# Exploring a nanobody interface with a helix-turn-helix protein

The target is a helix-turn-helix protein from Actinomycetota, or possibly one domain of it.

Target sequence: MLTPERWSEFADLLDQTRKTRHLSIRATARLAGVPATTVQGWLDGTHNPSPTSRPQFLRLVSELGLDQKLPPGC

Starting nanobody, numbered sequentially along the chain: EVQLVESGGGLVQPGRSLTLSCAASGSKSSYALMGWYRQAPGKQRELVAAIWGDITIYADSVKGRFTISRDNAKNSIYLQMNSLRPEDTALYYCARRSSSKRGFRYWGQGTQVTVSS

The predicted pose of the binder on its target:
Amino acid sequence: MLTPERWSEFADLLDQTRKTRHLSIRATARLAGVPATTVQGWLDGTHNPSPTSRPQFLRLVSELGLDQKLPPGC
Amino acid sequence: EVQLVESGGGLVQPGRSLTLSCAASGSKSSYALMGWYRQAPGKQRELVAAIWGDITIYADSVKGRFTISRDNAKNSIYLQMNSLRPEDTALYYCARRSSSKRGFRYWGQGTQVTVSS
């Protein structure tokens, strides 16, 4: 159910959420357990999580309190 | 072209409530990411609350006190602000994310909220 436009909006929501927690990109990357460049690609909406990094992405979503809000098929 | 008009600001005593409104024109998408931001003098603008469809997020400092909502028929969002504190004093802006330009937001002119004894 995520078009490229809706993915980009969810990515922006994630980016705004990490900022409300005062998390830098590097701190967000540590929280997710991935390189900072991977988090940057997710948060600016240019890269979907790969199958390999999907568990870390979903963990980040949960740590930011958005897991119950995930659109279906994420 | 999107225009955003905020209203509902004012001077109130601590502990009181206000409701801010933001009417959007030019776009009718119920999936647009919209939000409320605030900027106090000498401070950086910060997100207060955002809404995307039925998903809402809040800054930690306002959780439990503020509620964002959307009325799609009126193409409007609202911010119910309860238990106001002096530190909530700020210029409050409505914002809407552009659907066609990554990272770009449309901003309103702002409405002032002042919480003071």

All structures and outcomes here are computed predictions, not laboratory measurements.

## 1. Ala32→His

Binder Ala32, in CDR1, only grazes target Glu9. What does histidine do here?

Result: The variant is expected to be a stronger binder and becomes the best design so far. His32 hydrogen-bonds to Glu9, which also gains bonds to the binder's Leu33 backbone and Arg97. This network probably outweighs binder Trp52's lost bond to Glu9 and the lost packing against target Arg6.

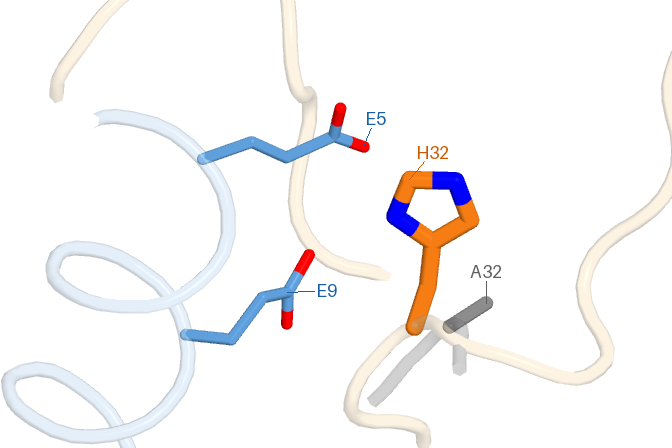
Ala32→His near target Glu5 and Glu9, with the old side chain gray, the new one orange and target residues blue. Only one of the repeated predictions is pictured each time, with dashes for its possible hydrogen bonds; the discussion ignores those that don't recur across predictions.

## 2. Trp52→His

In CDR2, binder Trp52 rests against target Glu9, Phe10 and Pro71. How does histidine compare?

Result: The calculation strongly disfavors it and finds no reliable binding arrangement. The smaller, more polar ring probably cannot cover this partly hydrophobic patch.

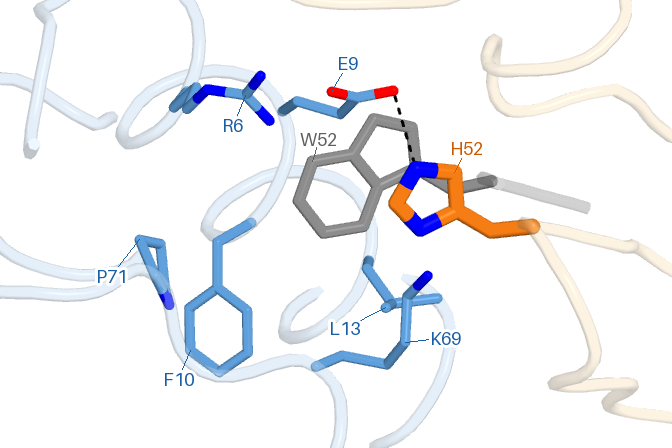
Trp52→His with target Arg6, Glu9, Phe10, Leu13, Lys69 and Pro71.

## 3. Gly53→Asp and Ser98→Arg

Neither binder Gly53 in CDR2 nor Ser98 in CDR3 steadily contacts the target. What happens when both become charged?

Result: The pair is predicted to stabilize the complex, and both substitutions are kept. Asp53 forms a salt bridge with target Arg6, which also meets binder Trp52 again, while Arg98 finds no steady partner. The bridge is a plausible cause, though neither substitution is tested alone.

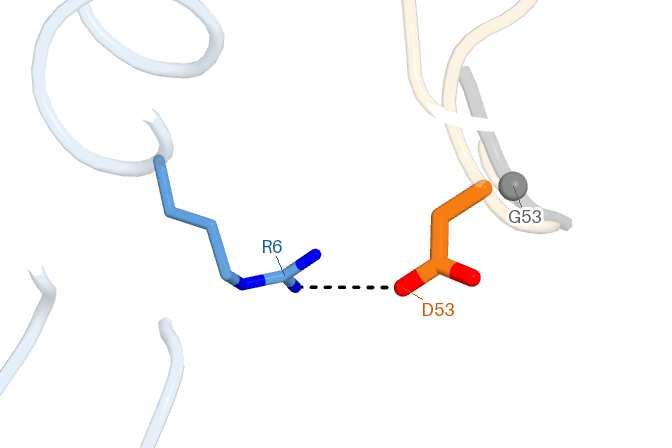
Gly53→Asp beside target Arg6.

## 4. Ala59→Gln

Binder Ala59, in CDR2, lightly brushes target Thr20. What does the longer glutamine change?

Result: Predicted binding is about the same, so alanine stays. Glutamine also just skims Thr20, suggesting a peripheral position.

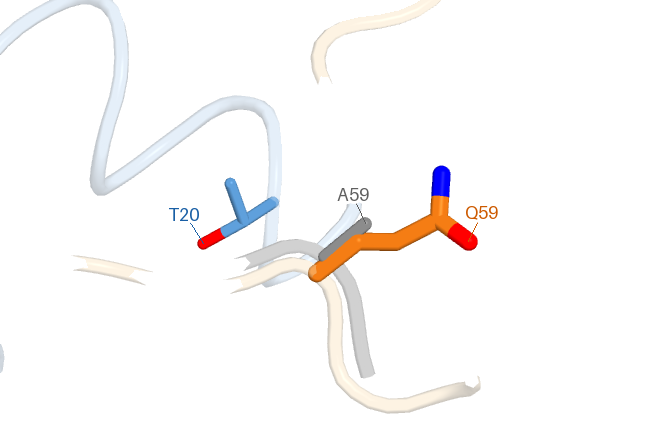
Ala59→Gln beside target Thr20.

## 5. Leu33→Arg

In CDR1, binder Leu33 lies against target Asp12 and Leu13, and its backbone hydrogen-bonds to Glu9. How does arginine fare?

Result: The variant is expected to be a much weaker binder, with no dependable placement. Despite the acidic neighbors, a long, charged side chain probably fits poorly against Leu13.

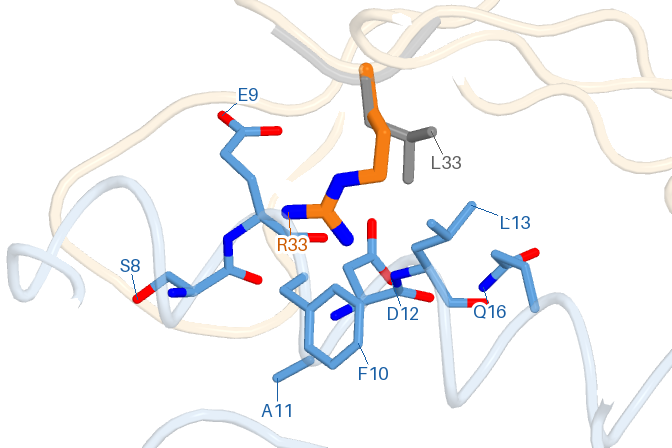
Leu33→Arg overlaid on the earlier pose, near target Glu9, Asp12 and Leu13.

## 6. His32→Ala and Ile55→Tyr

Binder His32 hydrogen-bonds to target Glu9, while Ile55 in CDR2 contacts target Leu13 and Lys69. What follows from shrinking one and enlarging the other?

Result: Together they are predicted to destabilize the complex greatly. Tyr55 keeps both contacts and adds target Leu66. Glu9, however, loses its bonds to binder positions 32, 33 and 97, regaining only one to Trp52. That loss probably contributes, though tyrosine's own effect is unresolved.

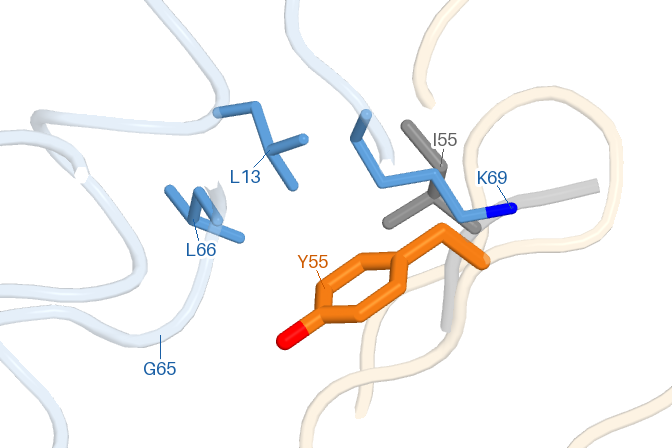
Ile55→Tyr with target Leu13, Gly65, Leu66 and Lys69.

## 7. Leu33→Tyr and Ile55→Asp

Binder Leu33 and Ile55 both touch target Leu13, along with Asp12 and Lys69 respectively. What if they become tyrosine and aspartate?

Result: The calculation heavily disfavors the pair, and no convincing complex emerges. Crowding at 33, a charge beside Leu13, or both could be responsible.

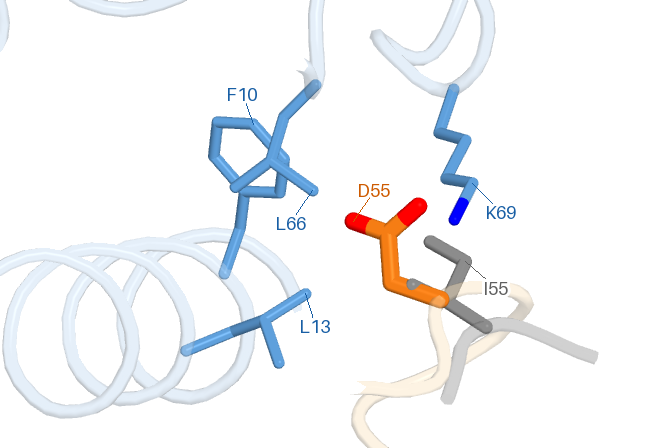
Ile55→Asp overlaid on the earlier pose, with target Phe10, Leu13, Leu66 and Lys69.

## 8. Trp52→Tyr

Binder Trp52 now covers target Arg6, Glu9 and Phe10. How does tyrosine do in its place?

Result: A weaker binder is expected. Tyr52 hydrogen-bonds to the Arg6 backbone and contacts target Glu9, Phe10, Leu13 and Pro71. Glu9 loses its salt bridge to binder Arg97 and bonds to His32's backbone instead of its side chain. Tyrosine seems to fill the patch while disturbing the neighboring network.

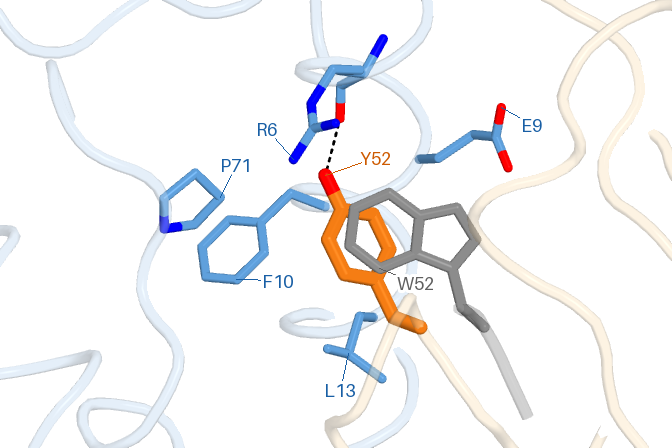
Trp52→Tyr among target Arg6, Glu9, Phe10, Leu13 and Pro71.

## 9. Trp52→Arg

What if binder Trp52, lying across target Arg6, Glu9 and Phe10, becomes arginine?

Result: Severe destabilization is predicted, leaving the binder's position uncertain. Arginine could pair with Glu9, but it probably cannot replace the broad aromatic surface and may repel Arg6.

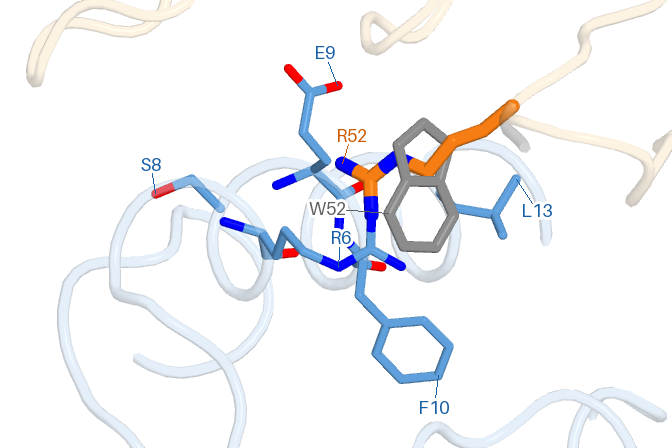
Trp52→Arg overlaid on the earlier pose, near target Arg6, Glu9 and Phe10.

## 10. Ile55→Val and Arg102→Pro

Binder Ile55 contacts target Leu13 and Lys69, and Arg102 in CDR3 forms a salt bridge with target Asp44. What do valine and proline bring?

Result: This variant is disfavored by the calculation. Val55 retains both partners, but Pro102 hardly reaches Asp44, and binder Leu33 loses contact with target Asp12. The missing bridge may matter, although the two effects cannot be separated.

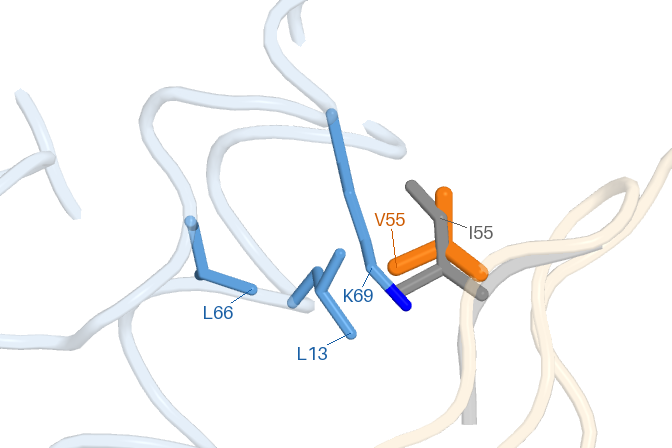
Ile55→Val with target Leu13, Leu66 and Lys69.

## 11. Tyr31→Gly

Binder Tyr31, in CDR1, makes only glancing contact with target Glu9. What happens without its side chain?

Result: The calculation favors this variant, which becomes the best design so far. Gly31 still only brushes Glu9, while the backbone of binder Thr56 gains a hydrogen bond to target Lys69. The local contacts do not explain the gain; added flexibility may let the binder settle differently.

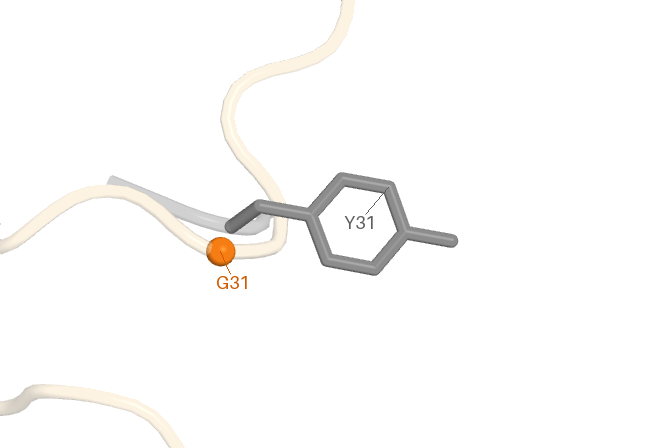
Tyr31→Gly, with no target residue close enough to draw.

## 12. Ile57→Arg and Arg105→His

Binder Ile57 in CDR2 sits against target Leu13, Gln16 and Thr17, while Arg105 in CDR3 forms a salt bridge with target Asp12. How do arginine at 57 and histidine at 105 compare?

Result: Far weaker binding is expected, and no trustworthy arrangement is found. Arginine may fit poorly against the helix, and the mostly neutral histidine may give up the bridge.

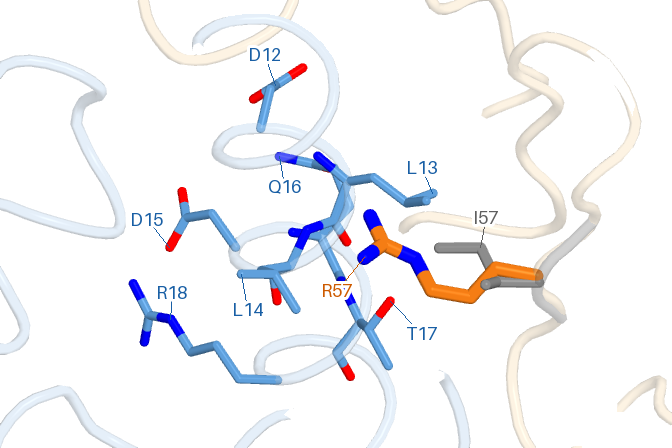
Ile57→Arg overlaid on the earlier pose, near target Leu13, Gln16 and Thr17.

## 13. Ile57→Asp and Ser99→Thr

Binder Ile57 touches target Leu13, Gln16 and Thr17, whereas Ser99 in CDR3 has no steady partner. What about aspartate and threonine?

Result: The pair is strongly disfavored by the calculation, which cannot place the binder reliably. Burying a charge at 57 is the likelier cause, but it is not isolated.

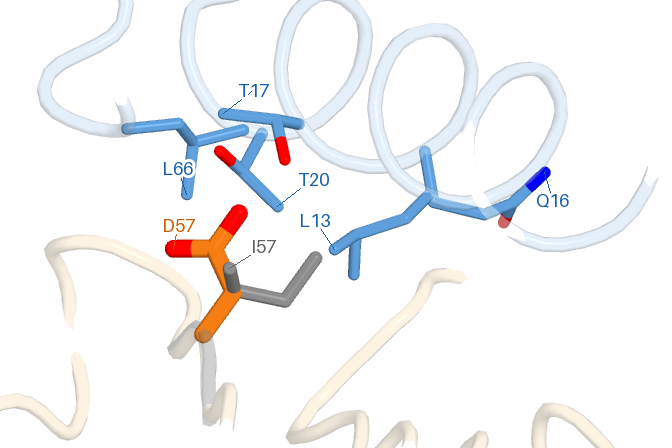
Ile57→Asp overlaid on the earlier pose, near target Leu13, Gln16 and Thr17.

## 14. His32→Asp

Binder His32 both leans on and hydrogen-bonds to target Glu9. What is the effect of aspartate?

Result: It is predicted to destabilize the complex sharply. Asp32 puts a negative charge next to Glu9, and binder Thr56 loses its bond to target Lys69. Repulsion probably outweighs a new salt bridge between binder Arg97 and target Asp12.

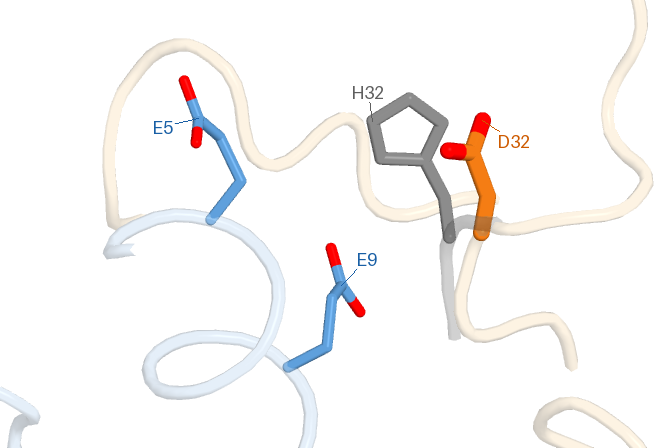
His32→Asp near target Glu5 and Glu9.

## 15. Ala59→Ser

Binder Ala59 scarcely reaches target Thr20. Does adding a hydroxyl matter?

Result: The calculation shows no real preference, and alanine is retained. Serine's contact is just as faint. Binder Thr56 loses its bond to target Lys69, suggesting that this bond counts for little.

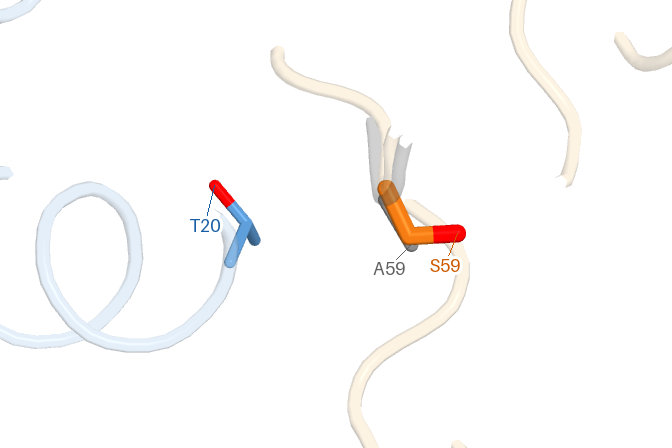
Ala59→Ser beside target Thr20.

## 16. Asp53→Trp

Binder Asp53 forms a salt bridge with target Arg6. How does tryptophan fare there?

Result: A much weaker binder is expected. Trp53 only grazes Arg6, which also loses contact with binder Trp52. The lost bridge probably hurts, and since glycine is tolerated here in earlier designs, bulk may add to the cost.

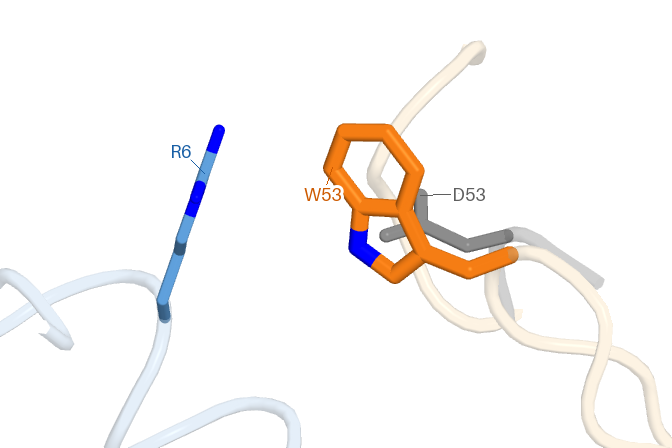
Asp53→Trp beside target Arg6.

## 17. Arg97→Leu

In CDR3, binder Arg97 hydrogen-bonds to target Ser8, forms a salt bridge with Glu9 and rests on Asp12. What does leucine do?

Result: The calculation strongly disfavors it. Leu97 keeps only the Asp12 contact, the binder shifts, and framework Tyr37 loses a hydrogen bond to target Gln16. This acidic stretch appears to need a long, positive hydrogen-bond donor.

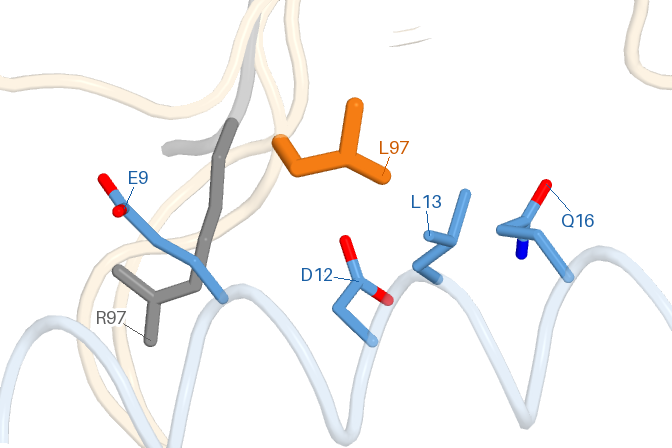
Arg97→Leu, with the old binder overlaid on the new pose, near target Glu9, Asp12, Leu13 and Gln16.

## What this target wants from a binder

The best design overall carries Tyr31→Gly, Ala32→His, Gly53→Asp and Ser98→Arg. It is expected to be a much stronger binder than the starting nanobody, with moderate confidence in the predicted interface.

Final sequence: EVQLVESGGGLVQPGRSLTLSCAASGSKSSGHLMGWYRQAPGKQRELVAAIWDDITIYADSVKGRFTISRDNAKNSIYLQMNSLRPEDTALYYCARRRSSKRGFRYWGQGTQVTVSS

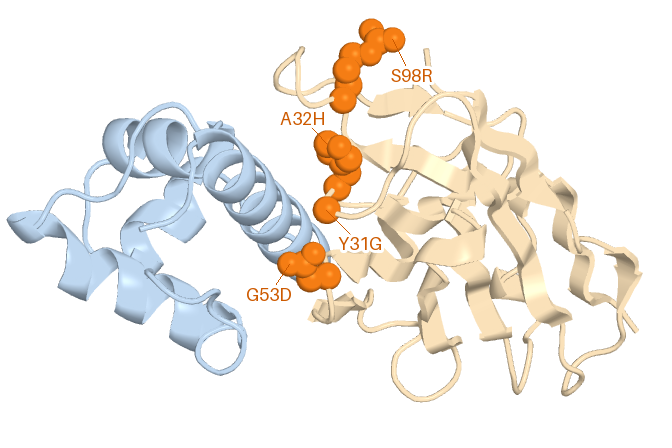
The final complex, with the target pale blue, the binder pale orange and side chains that differ from the start as orange spheres.

The predictions favor a hydrophobic center: binder Leu33, Ile55 and Ile57 around target Leu13, and the large ring of Trp52 against target Phe10 and Pro71. Around it they favor complementary polar groups, with binder His32 and Arg97 engaging target Glu9, and binder Asp53 facing target Arg6. Binder Arg105 and Arg102, near target Asp12 and Asp44, also look worth keeping, though the evidence for them, as for 55 and 57, comes from paired substitutions. Glycine is preferred to tyrosine at 31, while the changes at 59 make little difference.

The predictions disfavor charges in the hydrophobic center, smaller rings at 52, an acid at 32, a bulky aromatic at 53 and a nonpolar replacement for Arg97.